Designing a minibinder for the ribonuclease P protein of Chloroflexota

How does a small protein hold on to a surface that is both greasy and positively charged? That was the problem posed by our target, the protein component of ribonuclease P from Chloroflexota. The site combined aromatic and aliphatic side chains with lysines and arginines, so a partner had to cover a nonpolar patch while accommodating the charges around it.

Here is the target sequence: MYSKEGNNNFISLRSKSDFTRVFEQGRTFSNGMIVLKMAPNELSSNRFGIAVSKRIGNAVIRNKTKRRLKEIVRTLQIKQGWDVVLIARPQIKLAEFTQMQTSAKDIFSKAALLVPNTDN

And here is the starting minibinder, 86 residues long: MKKEEKELKKLFKKLVKKLNKMVKKGASAEDIYKYMKKFKKKHKSKYKFRIEIHDDLIFIYLLNEAENVIIFDEEENTVYLGEFDQ

Modelled complex:
Amino acid sequence: MYSKEGNNNFISLRSKSDFTRVFEQGRTFSNGMIVLKMAPNELSSNRFGIAVSKRIGNAVIRNKTKRRLKEIVRTLQIKQGWDVVLIARPQIKLAEFTQMQTSAKDIFSKAALLVPNTDN
Amino acid sequence: MKKEEKELKKLFKKLVKKLNKMVKKGASAEDIYKYMKKFKKKHKSKYKFRIEIHDDLIFIYLLNEAENVIIFDEEENTVYLGEFDQ
């Protein structure tokens, strides 16, 4: 029996002040494809922001990248109560979906945001 | 778009363009960092910029408006603007 899917509704960060707080007060982690910034919030849930530079590609490529990252985040079991910003590095445009999944799981693991999985 | 937002957007575009020129001419991460510090000091009367270093990445962004962050990525040897959907 697998555990339920990831524990995230993808709730977006909404305000400039929320983004700023994550950048000013947050911690930063990176790997080859993704930069993750995080700060605790006062909520019972997580909120996410995704940044994809125009250097990664045209609007189609950027929207595909955002959609893929959102899908991956929704599948992860992430500790609740965090505001998280993901910044796609240019290398991500060359990645297959499974490579993106591996990279995203890695960055959330580096950030110590993954819930220890009891179902294995 | 308000006049202040247009001015800030123009300023960021100029900075990105300048930094990319420096990278194309072989500027090091140290050169990029020093220029960002000079830029921050030049504009301190109007803008509160913050510069952060993390591994091979250097960020510069405006306090209270971090939705526009400029990133020097040493591993990719490029400068880019992180734009967030809100």

Every structure and every change in binding that I describe was computed by a model, and none was measured.

At the start, the binder's strands and loops placed Tyr61, Val69 and Phe84 against target Phe23, while its acidic residues paired with target Lys16, Lys37, Lys66 and Arg89. Each mutant was made from the best design so far, which I call the current lead, and compared with it.

1. We begin with Ala66Ser/Glu67Gly/Glu76Leu, all in binder loops. Ala66 had rested on target Thr20 and Phe23, Glu67 had formed a salt bridge with target Lys16, and Glu76 had grazed target Pro90 and Gln91. Predicted binding was far weaker, and the starting design remained the lead. The model found no dependable placement for the mutant. A more polar, more flexible loop may have been responsible, but the three replacements could not be separated.

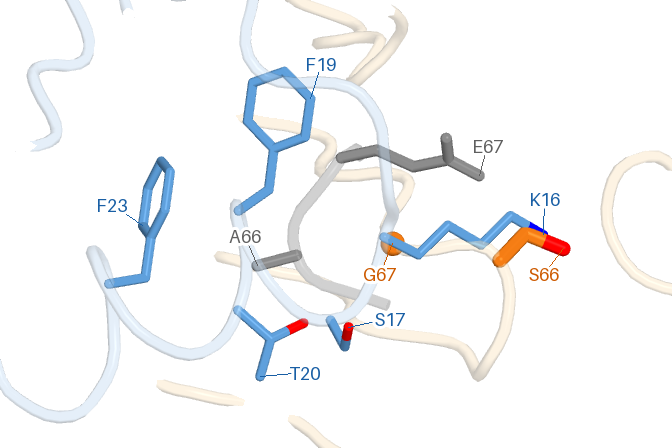
Ala66Ser and Glu67Gly are overlaid on the lead's pose near target Lys16, Thr20 and Phe23, with old side chains gray, new ones orange and target residues blue. These views use one predicted model apiece and draw its polar contacts as dashes; the text counts only contacts that most of the models share.

2. In Asn64Lys/Thr78Val/Gln86Ile, the original Asn64 had hydrogen-bonded through its loop backbone to target Thr20. Thr78, on the fourth strand, had hydrogen-bonded to target Arg55, and the terminal Gln86 had just reached target Arg14. The combination was predicted to be severely damaging and was dropped. Its pose was uncertain, although valine's lack of a hydroxyl offered one possible explanation.

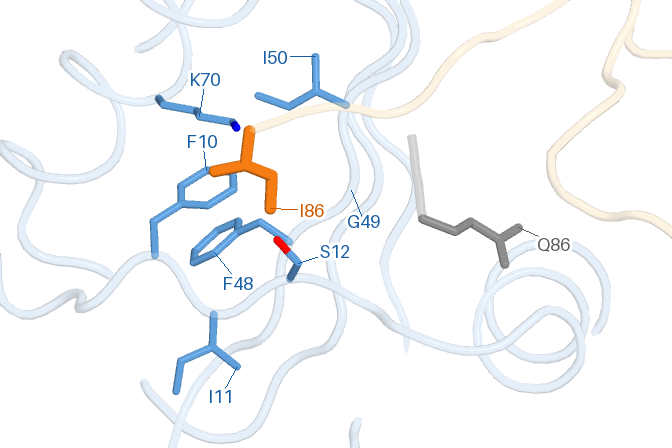
Gln86Ile is overlaid on the lead's pose near target Phe10, Ile11, Phe48 and Ile50.

3. Now consider Glu52Asp/Tyr80Met/Phe84Leu. Glu52, on the first strand, had paired with target Lys37, and Tyr80, on the fourth, had lain against target Ser53, Arg55 and Pro90. The loop residue Phe84 had nestled among target Phe19, Phe23, Ile50, Ala51 and Val85. This mutant was a much poorer predicted binder than the current lead and was set aside. No trustworthy complex emerged, but giving up two aromatic rings plausibly left nonpolar surface poorly covered.

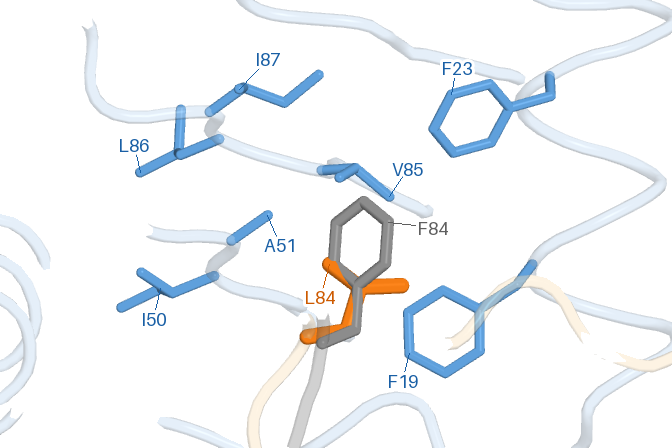
Phe84Leu is shown among target Phe19, Phe23, Ile50, Ala51 and Val85.

4. Tyr61Trp/Ile71Tyr/Phe84Arg changed the same phenylalanine and two strand residues. Tyr61 had contacted target Phe23 and hydrogen-bonded to its backbone, while Ile71 had leaned on target Ile87. Predicted binding was weaker, so the lead stood. Without a reliable pose, I can only infer that arginine suited the hydrophobic patch poorly, or that the two larger side chains crowded it.

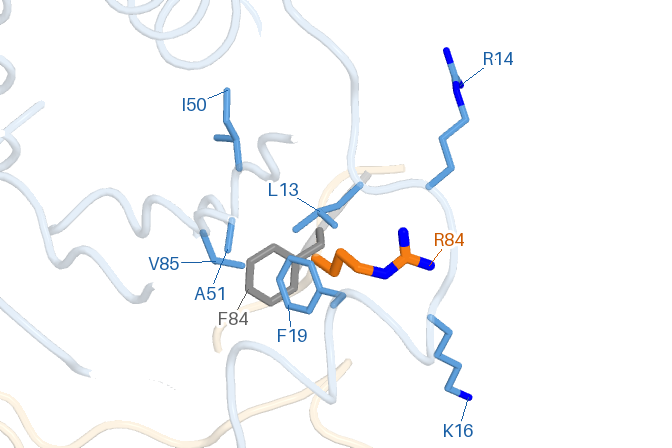
Phe84Arg is shown with target Arg14, Lys16, Phe19, Ile50 and Val85.

5. Three strands were altered in Glu52Asp/Leu57Phe/Asp73Phe. Glu52 and Asp73 had made salt bridges to target Lys37 and Arg89, respectively, and Leu57 had brushed target Ser30, Val35 and Arg89. The set was predicted to be highly damaging and was discarded. The model could not settle on an arrangement. Exchanging an acid beside an arginine for a bulky, uncharged ring was a possible cause, though it was not tested alone.

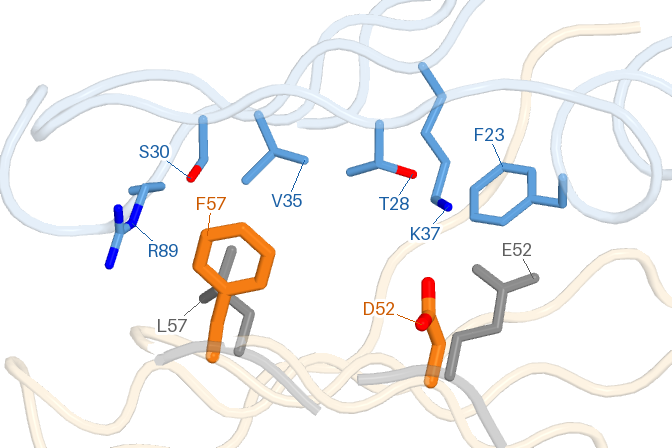
Glu52Asp and Leu57Phe are overlaid on the lead's pose near target Ser30, Val35, Lys37 and Arg89.

6. Next came Glu67Tyr/Glu83Leu/Gln86Leu. Glu67 had paired with target Lys16, Glu83 on the fourth strand had lain against target Lys54, and Gln86 had lightly touched target Arg14. The result was a far poorer predicted binder, which left the lead unchanged. Its contacts could not be read with confidence. It had lost two acids facing a basic surface, but that did not tell us whether both mattered.

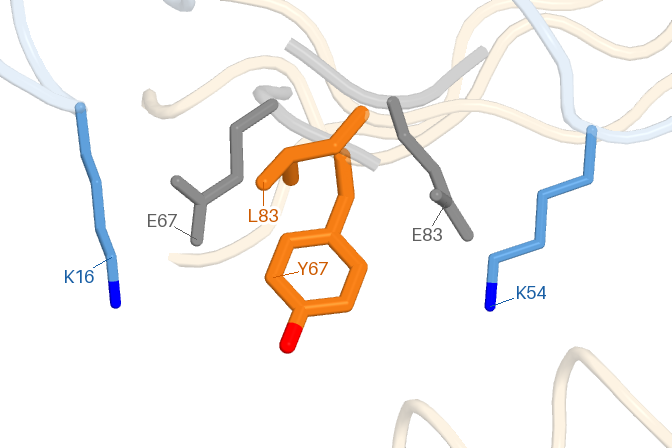
Glu83Leu and Glu67Tyr are overlaid on the lead's pose beside target Lys54 and Lys16.

7. Take His54Asp/Leu63Glu/Tyr80Phe. His54, on the first strand, had contacted target Thr28 and hydrogen-bonded to target Ser30. The loop residue Leu63 had rested on target Glu24, and Tyr80 on target Ser53, Arg55 and Pro90. Binding was predicted to be weaker, and the mutant was not kept. Its placement was doubtful, but a new glutamate beside target Glu24 could have caused local repulsion, even on a mostly positive protein.

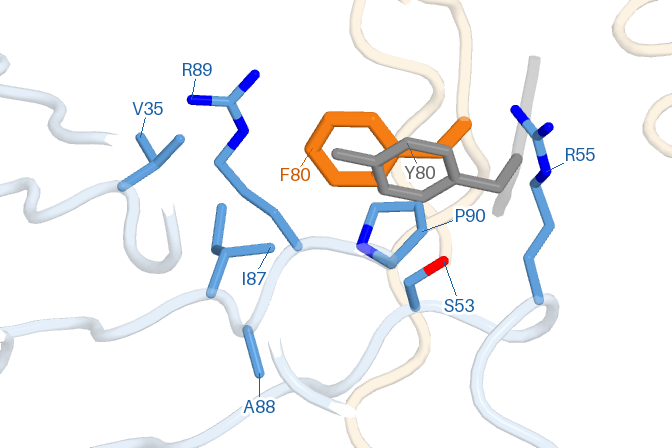
Tyr80Phe is shown with target Ser53, Arg55, Ile87 and Pro90.

8. Glu76Ala/Thr78Val/Tyr80Phe gathered its replacements in and just before the fourth strand. Glu76 had skimmed target Pro90 and Gln91, while Thr78 had hydrogen-bonded to target Arg55 and Tyr80 had pressed against that same arginine. Predicted binding fell far below that of the current lead, which stayed. There was no credible pose to inspect, but this mutant shared Thr78Val with the second.

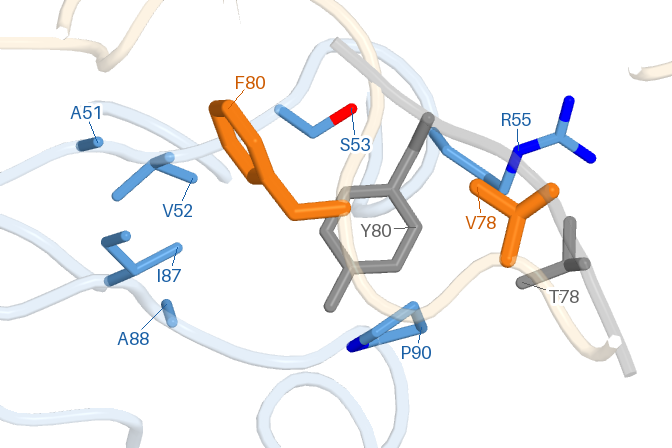
Tyr80Phe and Thr78Val are overlaid on the lead's pose near target Ser53, Arg55 and Pro90.

9. Thr78Val then appeared alone, putting a methyl group in place of the hydroxyl on a residue that had hydrogen-bonded to target Arg55. This single replacement was predicted to be severely damaging and was rejected. The model again failed to place the binder reliably. Because threonine and valine are nearly the same size and both suit strands, the lost hydrogen bond was the likeliest cause. This replacement could by itself have accounted for the second and eighth mutants.

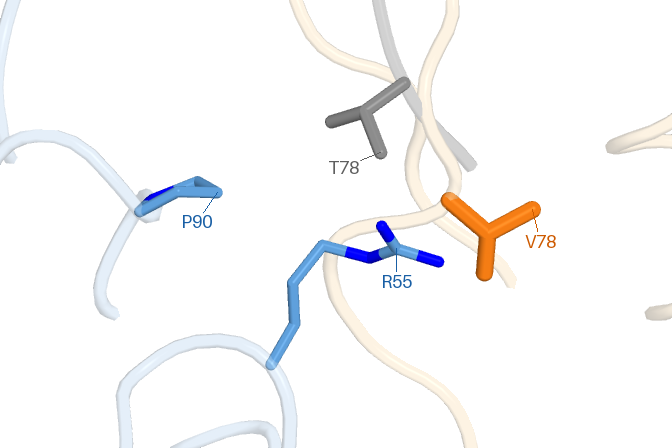
Thr78Val is overlaid on the lead's pose beside target Arg55 and Pro90.

10. Glu52Asp/Glu65Asp/Glu83Asp shortened three acids. Glu52 had paired with target Lys37, the loop backbone of Glu65 had hydrogen-bonded to target Thr20, and Glu83 had contacted target Lys54. The set was predicted to be tolerated, with binding about the same, and the lead was retained. Asp52 lost its salt bridge, Asp65 gained one with target Lys16, and Asp83 made a backbone-to-backbone hydrogen bond with target Val52. With charge conserved, gains and losses may have cancelled. That made Glu52Asp a less likely culprit in the third and fifth mutants.

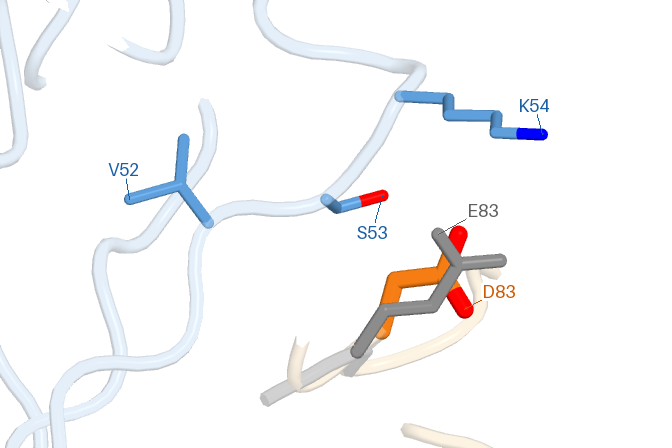
Glu83Asp is shown beside target Val52, Ser53 and Lys54.

11. Glu67Tyr, on its own, put an aromatic ring where the loop had formed a salt bridge with target Lys16. Predicted binding was stronger, and this mutant became the current lead. Tyr67 still lay against that lysine, binder Leu57 settled onto target Arg89, and the backbone of binder Asn64 switched its hydrogen bond from target Thr20 to Glu24. A ring along the lysine's hydrocarbon chain may have been worth more than an exposed ion pair. The sixth mutant's loss therefore seemed to involve one or both of its leucines.

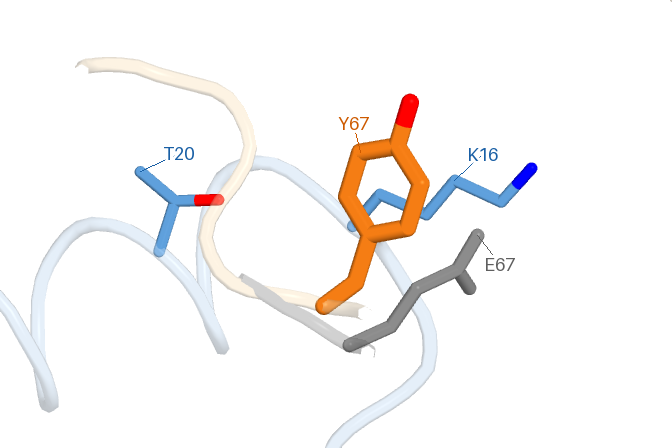
Glu67Tyr is shown with target Lys16 and Thr20.

12. Ala66Pro altered the neighboring loop residue, which in this lead had touched target Thr20 and Phe23 and made a backbone hydrogen bond to the threonine. It was predicted to be advantageous and was carried forward with Tyr67. Pro66 now met target Lys16 and Phe19, and Tyr67 hydrogen-bonded to the backbone of target Arg14. Binder Arg50 and Glu65 gained salt bridges to target Glu24 and Lys16, respectively, although binder Glu5 lost its bridge to that lysine. Proline restricts the backbone, so it may have held the loop in a shape that suited the target's helix.

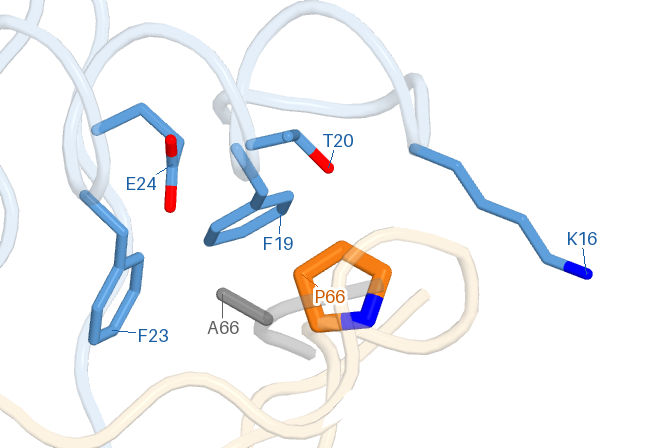
Ala66Pro is shown with target Lys16, Phe19, Thr20 and Phe23.

13. In Asn64Lys/Asn68Leu/Thr78Val, Asn64 had by now only grazed target Lys16, Asn68 on the third strand had lacked a consistent target partner, and Thr78 had kept its hydrogen bond to target Arg55. The mutant was a much poorer predicted binder and went no further. Its pose was unresolved, but the missing threonine hydroxyl was again a sufficient explanation, so we learned little about the other replacements.

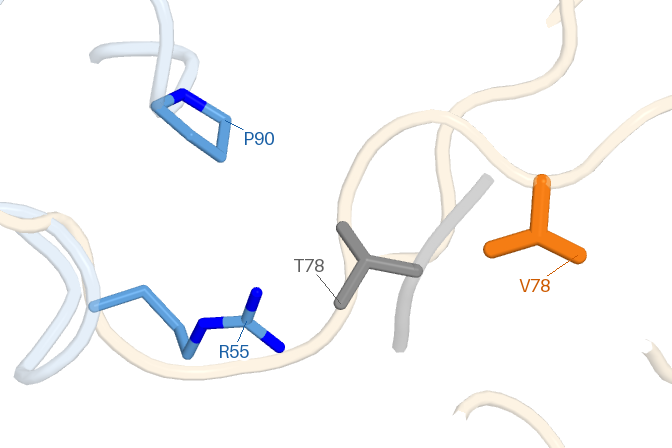
Thr78Val is superimposed on the lead's pose near target Arg55 and Pro90.

14. Asn64Lys/Glu65His/Glu76Ala changed three loop positions. Asn64 had been at the edge of target Lys16, Glu65 had formed a salt bridge with it, and Glu76 had rested on target Pro90. Together they gave a better predicted binder, and all three entered the lead. Lys64 only brushed the lysine, His65 had no persistent target contact, and Ala76 stayed on the proline. Binder Tyr61 regained its hydrogen bond to the backbone of target Phe23, while binder Arg50 lost its salt bridge. These contacts did not clearly explain the gain.

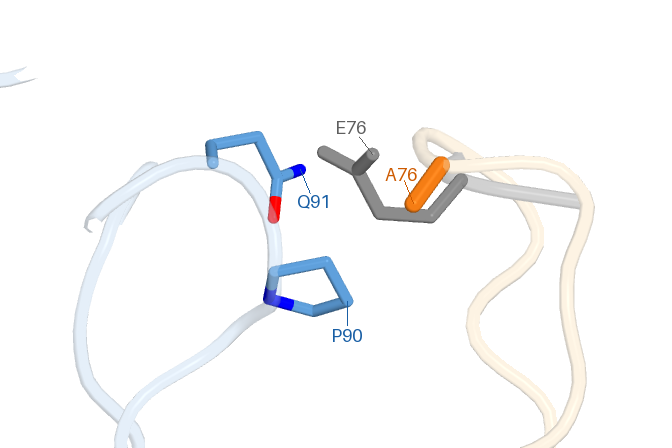
Glu76Ala is shown beside target Pro90 and Gln91.

15. Thr78Val was made singly in this new background, where the threonine had both hydrogen-bonded to target Arg55 and pressed against it. Predicted binding was far weaker, and the lead kept its threonine. No convincing complex was found. Apparently the remodelled loops could not compensate for the missing hydroxyl.

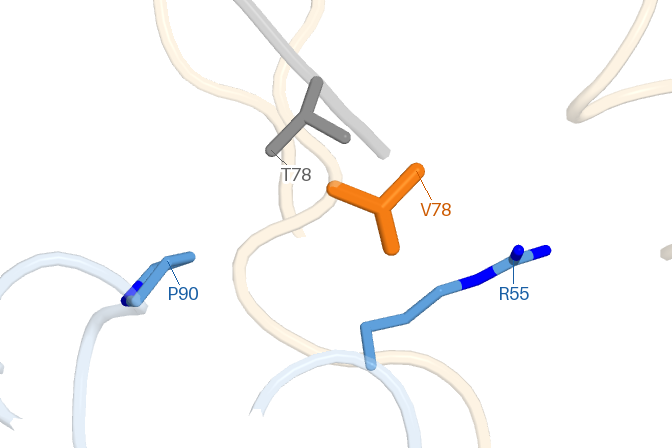
Thr78Val is laid onto the lead's pose with target Arg55 and Pro90.

16. Leu11Lys/Tyr80Phe/Gly82Ala combined one replacement in the first helix with two on the fourth strand. Leu11 had made no lasting target contact, Tyr80 had covered target Ser53, Arg55 and Pro90, and Gly82 had just reached target Ala51 and Ser53. The combination was predicted to be advantageous and became the lead. Phe80 kept the tyrosine's partners, Ala82 lightly touched target Ala51 and Ile87, and binder Glu83 gained a salt bridge to target Lys54. Alanine may have steadied the strand, but no replacement could be credited individually. The losses with Phe80 in the seventh and eighth mutants probably reflected its companions there.

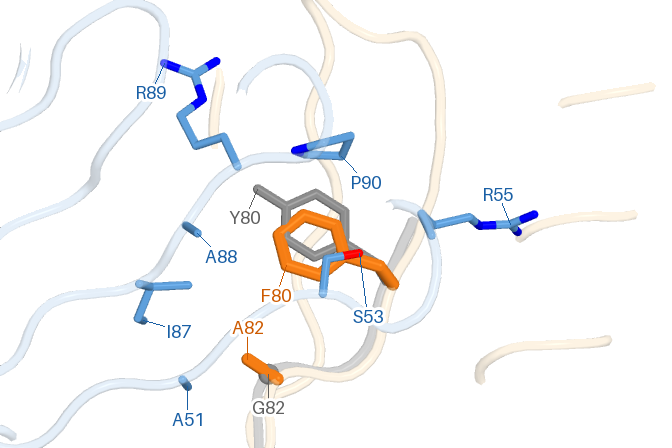
Tyr80Phe and Gly82Ala are shown with target Ala51, Ser53, Arg55, Ile87 and Pro90.

That mutant was the best design overall, carrying Leu11Lys/Asn64Lys/Glu65His/Ala66Pro/Glu67Tyr/Glu76Ala/Tyr80Phe/Gly82Ala. Its predicted binding was far stronger than that of the starting design, and its interface was modelled with confidence.

Here is its sequence: MKKEEKELKKKFKKLVKKLNKMVKKGASAEDIYKYMKKFKKKHKSKYKFRIEIHDDLIFIYLLKHPYNVIIFDEEANTVFLAEFDQ

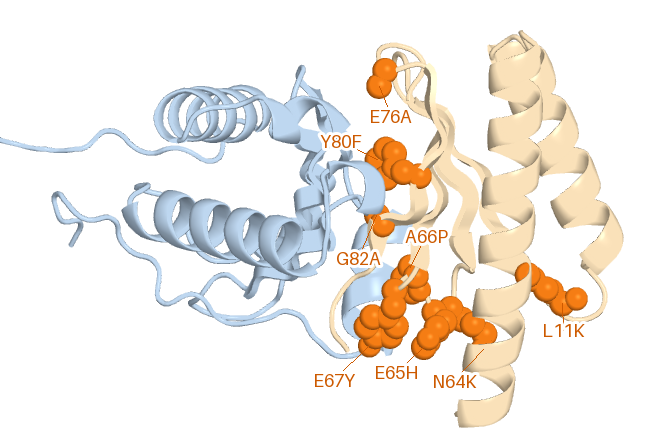
The whole final complex is shown with the target pale blue, the binder pale orange and the side chains that differ from the start as orange spheres.

So what did this target want from a binder? The predictions most clearly favored threonine at binder position 78, hydrogen-bonded to target Arg55, and a loop with proline at 66 and tyrosine at 67 against the target helix bearing Lys16 and Phe19. Each was supported by a single replacement. With less direct evidence, they favored a nonpolar center: binder Phe84 among target Phe19, Phe23, Ile50 and Val85, supported by binder Tyr61, Val69 and Ile71, and an aromatic ring at 80, with no need for a hydroxyl, against target Arg55 and Pro90. Around that center, the best design paired binder Glu52 with target Lys37, Asp56, Asp73 and Glu75 with target Arg89, Glu83 with target Lys54, and Asp85 with target Lys66.

Above all, the predictions argued against valine at binder position 78. More tentatively, since these came in combinations, they disfavored leucine or arginine at 84, hydrophobic replacements for the acids at 73 and 83, and an acid facing target Glu24. Nor did they simply reward negative charge, since the acids at 65, 67 and 76 were all given up as predicted binding improved. They favored a covered hydrophobic patch with polar partners in the right places.